Designing a minibinder for a bacterial RelE/ParE family toxin

The starting design is a helical minibinder of 78 residues that sits against a RelE/ParE family toxin from a bacterial type II toxin-antitoxin system. All structures and binding outcomes here are computed estimates, untested by experiment.

Target sequence: MLTCAMSHEIEYFHPRILKDIEAWPESIKIDYARLIELLMDYGPDLRMPHSKAMGNGLFEIRPKGKAGIGRAFFCFMQGKRIVILHAFIKKTQSTPKKELLIARKRMKEITHG

Starting binder: MSEIEKYLKLSNKELLKLGKDPEKLDELYEKLAEENPDFRAIYEEVVSKMEKKGYNVFNTVDIFSIRRKFKRILKAQQ

The binder's helix 5 runs along the target, with T60 hydrogen bonding to target E22, V61 lying against target Y32, A33 and I36, and F64 against target I30 and A33. Farther along, S65, R68 and R72 face an acidic patch formed by target E37 and D41. On the binder's helix 2, N12, K13 and L16 sit around target E26 and I30, while K49 and K53 on helix 4 form salt bridges with target E9. This design is the current lead until a variant beats it.

Problem: Do L10→F, M50→A and R68→L impair binding to the toxin?

Solution: Yes, predicted binding is severely impaired. Binder R68 forms salt bridges with target E37 and D41, which leucine cannot do, while L10 and M50 have no lasting target contacts. The lost charge is a plausible cause, but the variant cannot be placed reliably on the target, and the other replacements could affect the fold.

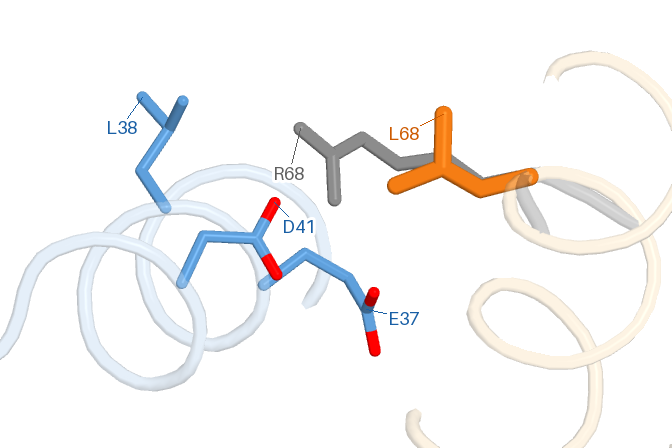
R68→L, overlaid on the earlier design's pose near target E37, L38 and D41, with the old side chain gray, the new one orange and target residues blue. These views use one predicted model apiece and draw its polar contacts as dashes; only those that persist from model to model count as bonds in the text.

Problem: Does the variant with T60→Y, S65→F and R68→L outperform the current lead?

Solution: No, it is predicted to underperform badly. In the lead, these helix 5 residues make polar contacts: T60 with target E22, S65 with target E37, and R68 with target E37 and D41. Bulky or greasy side chains probably suit this acidic surface poorly, though no convincing bound structure emerges to confirm it.

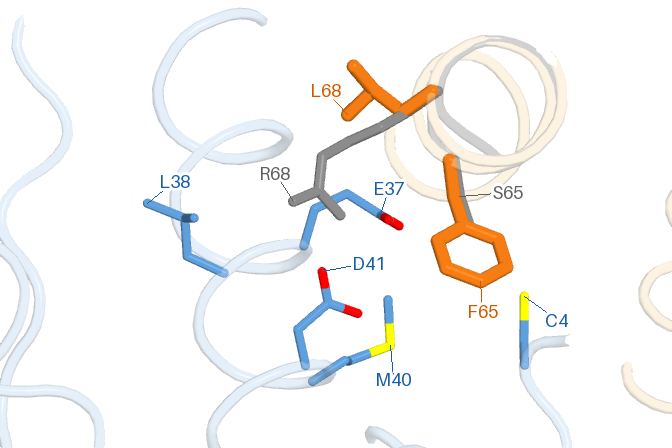
S65→F and R68→L, overlaid on the earlier design's pose near target E37, M40 and D41.

Problem: Do E45→L, N59→I and S65→V strengthen binding?

Solution: No, modeled binding gets much weaker, and the binder's placement becomes uncertain. Binder N59 rests on target L18 and E22 from the loop before helix 5, whereas E45 has no regular target partner. Valine lacks the hydroxyl that S65 can offer target E37, which may contribute.

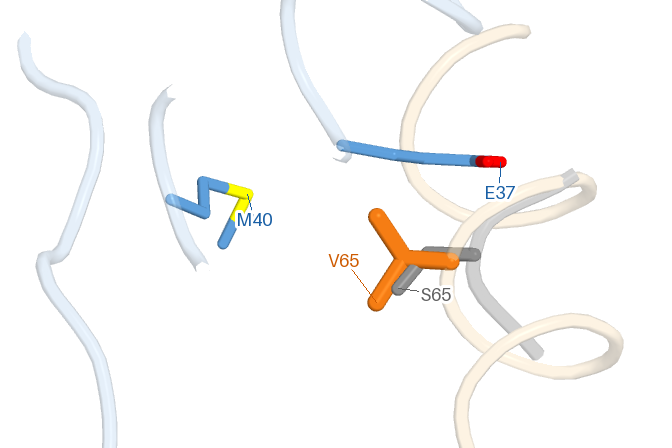
S65→V beside target E37 and M40.

Problem: Is the binder improved by K49→W, N59→I and V61→I?

Solution: It appears not; predicted binding worsens. Tryptophan cannot keep K49's salt bridge to target E9, and isoleucine adds bulk where V61 meets target Y32, A33 and I36. Position 59 also loses its polar amide beside target E22. Without a dependable model of the complex, each remains a suspect.

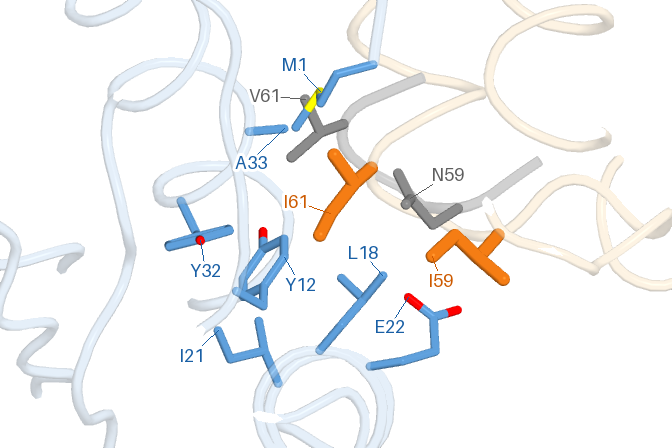
V61→I and N59→I, with target residues including L18, E22, Y32 and A33.

Problem: What is the expected affinity change for N59→W with F64→V?

Solution: A decrease is expected. The binder's F64 ring covers target I30 and A33, a hydrophobic patch that valine may be too short to reach. Tryptophan may also crowd N59's spot against target L18 and E22. Both ideas rest on the old contacts, since the variant's position is unresolved.

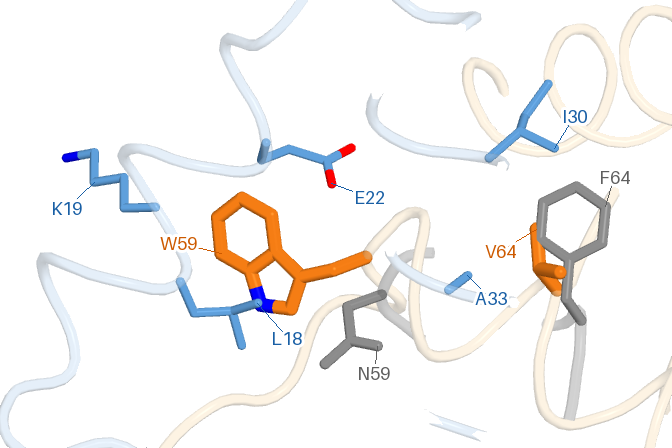
N59→W and F64→V near target L18, E22, I30 and A33.

Problem: Gain, loss or no change from N12→D and K13→E?

Solution: A predicted gain, and this variant becomes the current lead. On helix 2, D12 keeps asparagine's contact with target I30, while position 13 shifts from target E26 to I30. Glutamate's carbon stem can lie against isoleucine, but no new salt bridge appears, so the contacts only partly explain why this acidic pair helps.

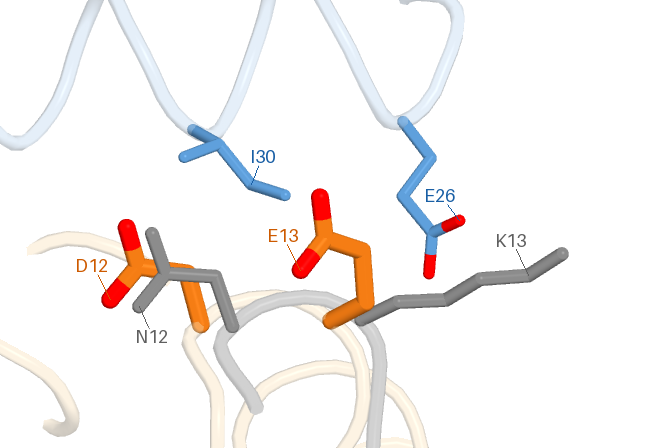
N12→D and K13→E beside target E26 and I30.

Problem: Does K17→R impair binding?

Solution: No, it improves predicted binding and is carried forward. On helix 2, K17 only grazes target E26, whereas R17 lies against it and forms a salt bridge. This replacement comes alone, so the credit is clear. Arginine's longer reach and broad charged tip probably let it engage a carboxylate that lysine nearly misses.

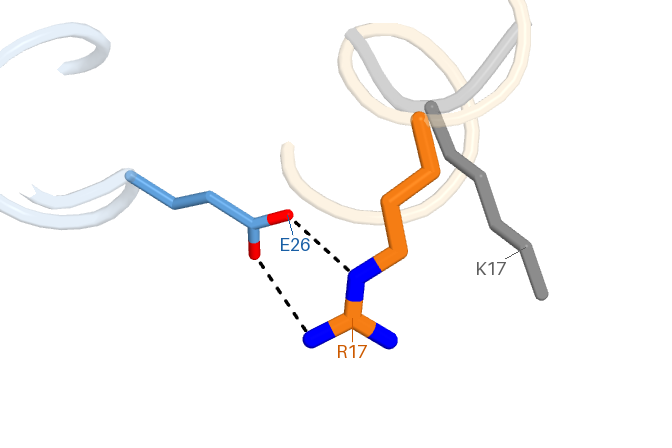
K17→R beside target E26.

Problem: Does the variant with D26→R, A41→E and I73→K outperform the current lead?

Solution: Yes, it is predicted to outperform, and all three replacements stay. These binder positions, on helices 3, 4 and 5, make no consistent contact with the target before or after, so the interface does not explain the gain. An effect on the binder's own fold or charge distribution is possible.

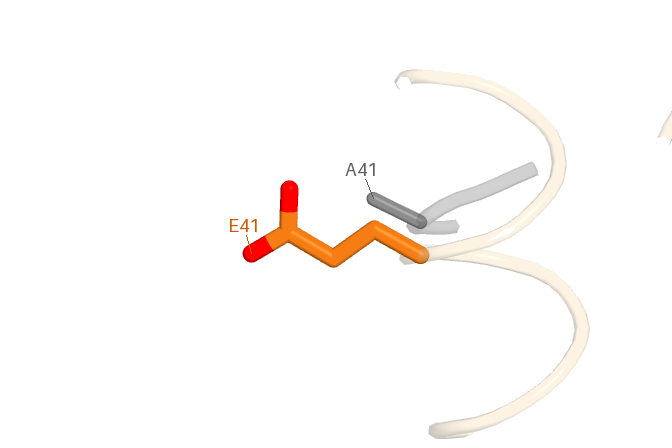
The binder's A41→E, with no target residue close enough to show.

Problem: Do L16→A and N59→D strengthen binding?

Solution: No, computed binding gets weaker. Binder L16 spans target E26, K29 and I30, but the shorter alanine no longer reaches K29. D59 keeps the contacts with target L18 and E22, though it puts a negative charge beside that glutamate. A salt bridge from binder K20 to target E26 also disappears. Thinner packing and repulsion could both contribute.

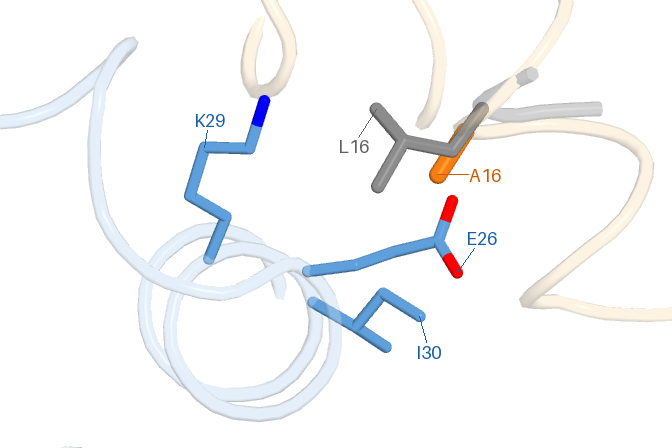
L16→A against target E26, K29 and I30.

Problem: Is the binder improved by F64→W and S65→V?

Solution: It appears not; predicted binding worsens sharply. W64 keeps target I30 and A33, reaches R34 and hydrogen bonds to E37. V65 touches target E37 but lacks S65's backbone hydrogen bond to it. Meanwhile, binder L16 loses target E26 and K29, and R17 stops packing against E26. Extra bulk on helix 5 may win local contacts at the expense of helix 2.

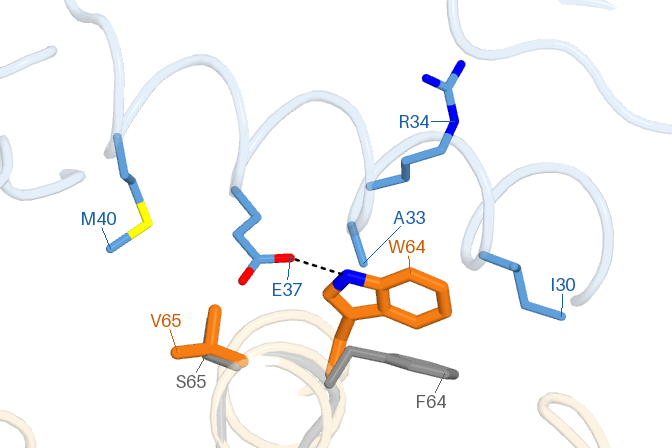
F64→W and S65→V among target I30, A33, R34, E37 and M40.

Problem: What is the expected affinity change for E13→F, L16→Y and Y55→S?

Solution: A large predicted decrease, with no trustworthy bound arrangement. Binder E13 and L16 both lean on target I30, and L16 also meets target E26 and K29, so two aromatic rings may overfill this space. Binder Y55, in a loop, has no persistent target contact in the current lead, but its replacement cannot be cleared of blame.

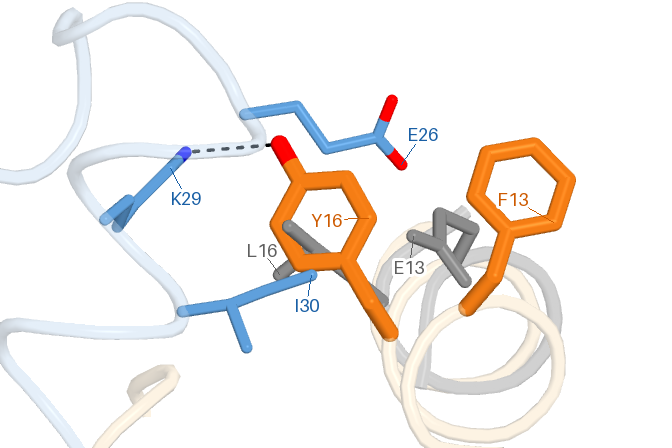
L16→Y and E13→F near target E26, K29 and I30.

Problem: Gain, loss or no change from V47→K, R68→K and K69→L?

Solution: A computed gain, and all three join the current lead. Where binder K69 has no stable partner, L69 nestles against target C4, A5 and M6, a largely nonpolar stretch that suits leucine. K68 gives up arginine's salt bridge to target E37, but still touches it, keeps the bridge to D41 and adds contact with M6. Binder Y55 now meets target L18, while position 47 stays off the interface. The new hydrophobic packing is a likely contributor, though this round does not isolate it.

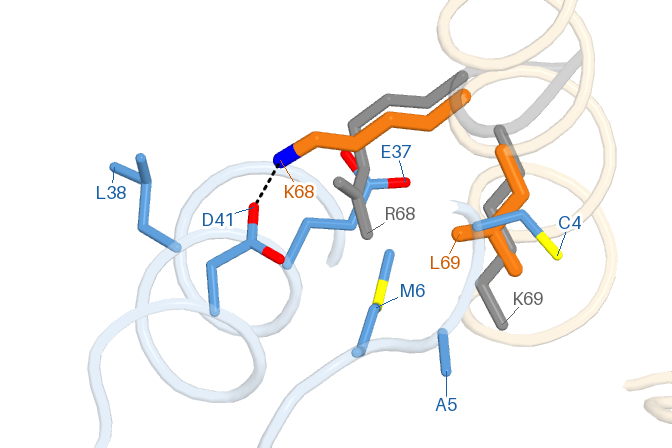
R68→K and K69→L near target C4, A5, M6, E37 and D41.

Problem: Do R17→K and L69→K impair binding?

Solution: Yes, modeled binding is greatly impaired. Both replacements restore a starting lysine. Position 17 drops from a salt bridge with target E26 to a glancing touch, and position 69 lets go of target C4, A5 and M6. This supports the earlier readings of R17 and L69 without showing how the loss divides between them.

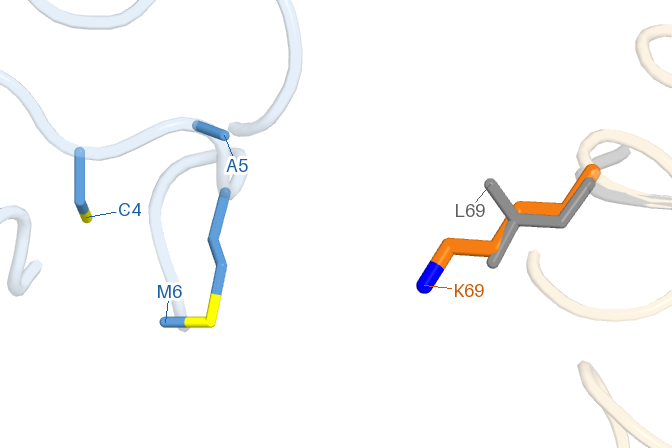
L69→K beside target C4, A5 and M6.

Problem: Does the variant with E13→V, K20→Y and T60→H outperform the current lead?

Solution: No, it is predicted to fall far short. Binder T60 holds target E22 through both backbone and side chain, a geometry that histidine is unlikely to copy. Tyrosine cannot replace K20's salt bridge to target E26, and valine shortens position 13 beside target I30. The variant has no clear binding position, so the cause remains open.

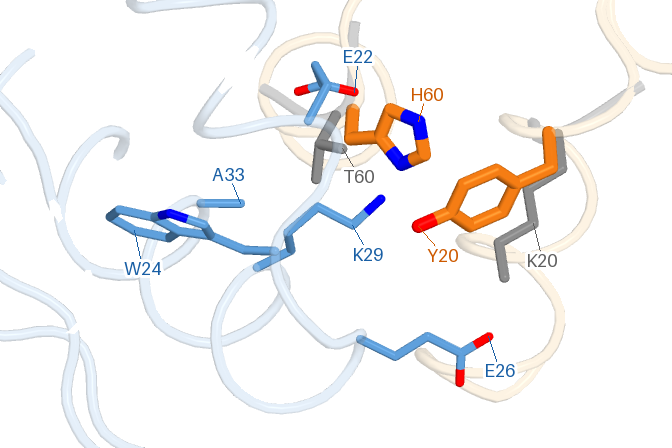
T60→H and K20→Y, overlaid on the earlier design's pose near target E22, E26 and K29.

Problem: Do E13→D and K49→M strengthen binding?

Solution: No, predicted binding weakens. Whereas E13 rests on target I30, the shorter D13 puts its charge close to target E26, where repulsion is likely. M49 loses lysine's contact with target E9. Binder K20 gains packing against target E26, but R17 loses its packing there, and Y55 leaves target L18.

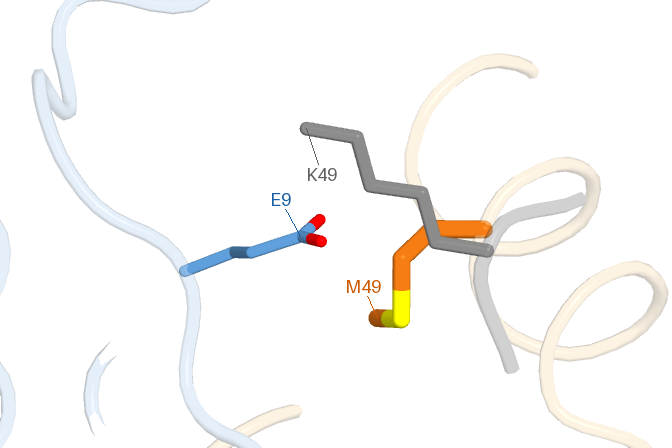
K49→M near target E9.

Problem: Is the binder improved by E13→H, N59→Y and F64→Y?

Solution: It appears not; computed binding is far worse. Each new residue keeps the old target neighbors: I30 for H13, L18 and E22 for Y59, and I30 and A33 for Y64. Yet binder D12, L16 and R17 lose packing against target I30, K29 and E26, respectively. As with the W64 variant, larger side chains may be unseating helix 2.

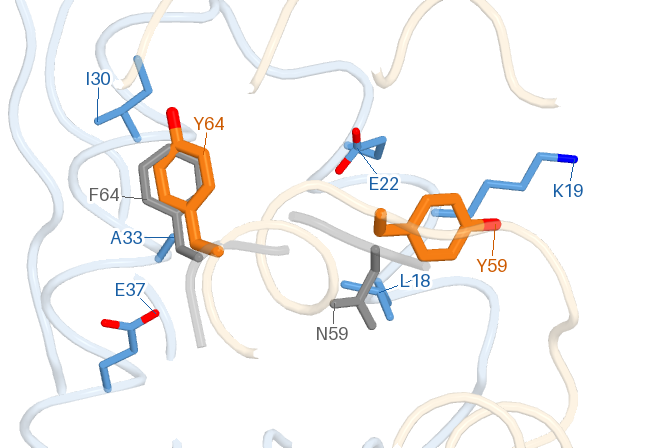
F64→Y and N59→Y near target L18, E22, I30 and A33.

Problem: What is the expected affinity change for K53→A?

Solution: None to speak of is predicted, and the current lead keeps K53. Alanine loses the hydrogen bond from helix 4 to the backbone of target I10, while binder R72 picks up contact with target C4. Either that bond is worth little or the new contact offsets it.

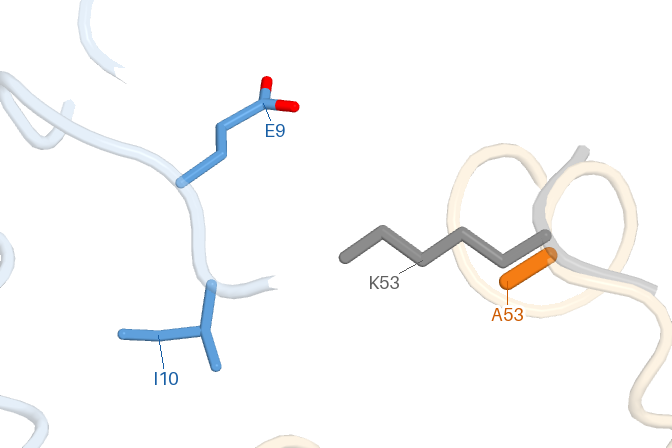
K53→A near target E9 and I10.

Problem: Gain, loss or no change from S65→T?

Solution: Essentially no change in predicted binding, so S65 stays. Threonine preserves the backbone hydrogen bond to target E37 and adds contact with target M40. Its extra methyl group seems to fit on helix 5 without bringing a clear benefit.

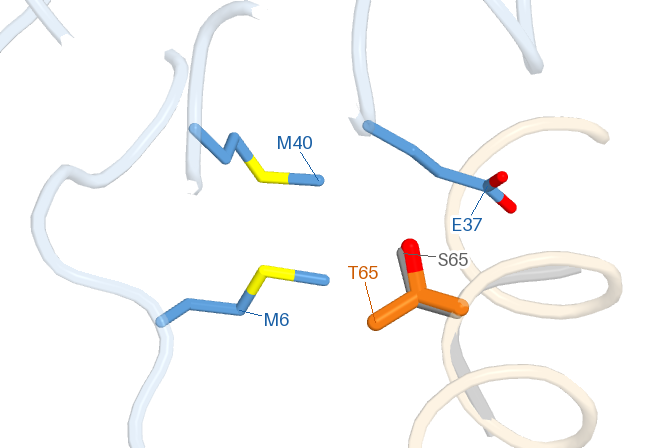
S65→T near target M6, E37 and M40.

The best design overall carries N12→D, K13→E, K17→R, D26→R, A41→E, V47→K, R68→K, K69→L and I73→K. It is predicted to bind far better than the start, with a confidently modeled interface.

Final binder: MSEIEKYLKLSDEELLRLGKDPEKLRELYEKLAEENPDFREIYEEVKSKMEKKGYNVFNTVDIFSIRKLFKRKLKAQQ

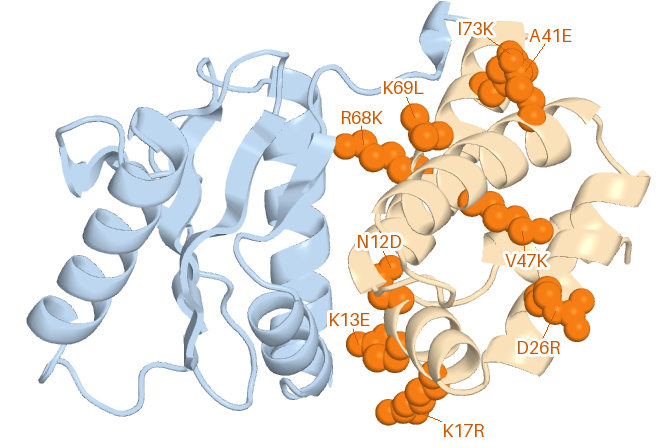
The final complex, with the target pale blue, the binder pale orange and side chains that differ from the start as orange spheres.

For this target, the predictions favor positive side chains facing its acids: binder R17 and K20 at target E26, and K68 and R72 at target D41. Arginine over lysine at position 17 is the one gain shown in isolation. They also favor closely fitted hydrophobic residues, with binder L16 and F64 around target I30, V61 against target Y32 and I36, and L69 on target C4, A5 and M6. Small polar residues complete the interface: binder N59 and T60 by target E22, and serine or threonine at position 65 by target E37. The binder's D12 and E13 are favored as a pair beside target I30, while its K53 appears dispensable.

The predictions discourage larger rings at binder positions 59, 60 and 64, resizing L16, shrinking F64, and putting hydrophobic residues at 49, 65 or 68. Those warnings come from combined replacements, so each is tentative. Above all, they favor keeping helices 2 and 5 seated together, since extra contacts on one can come with losses on the other.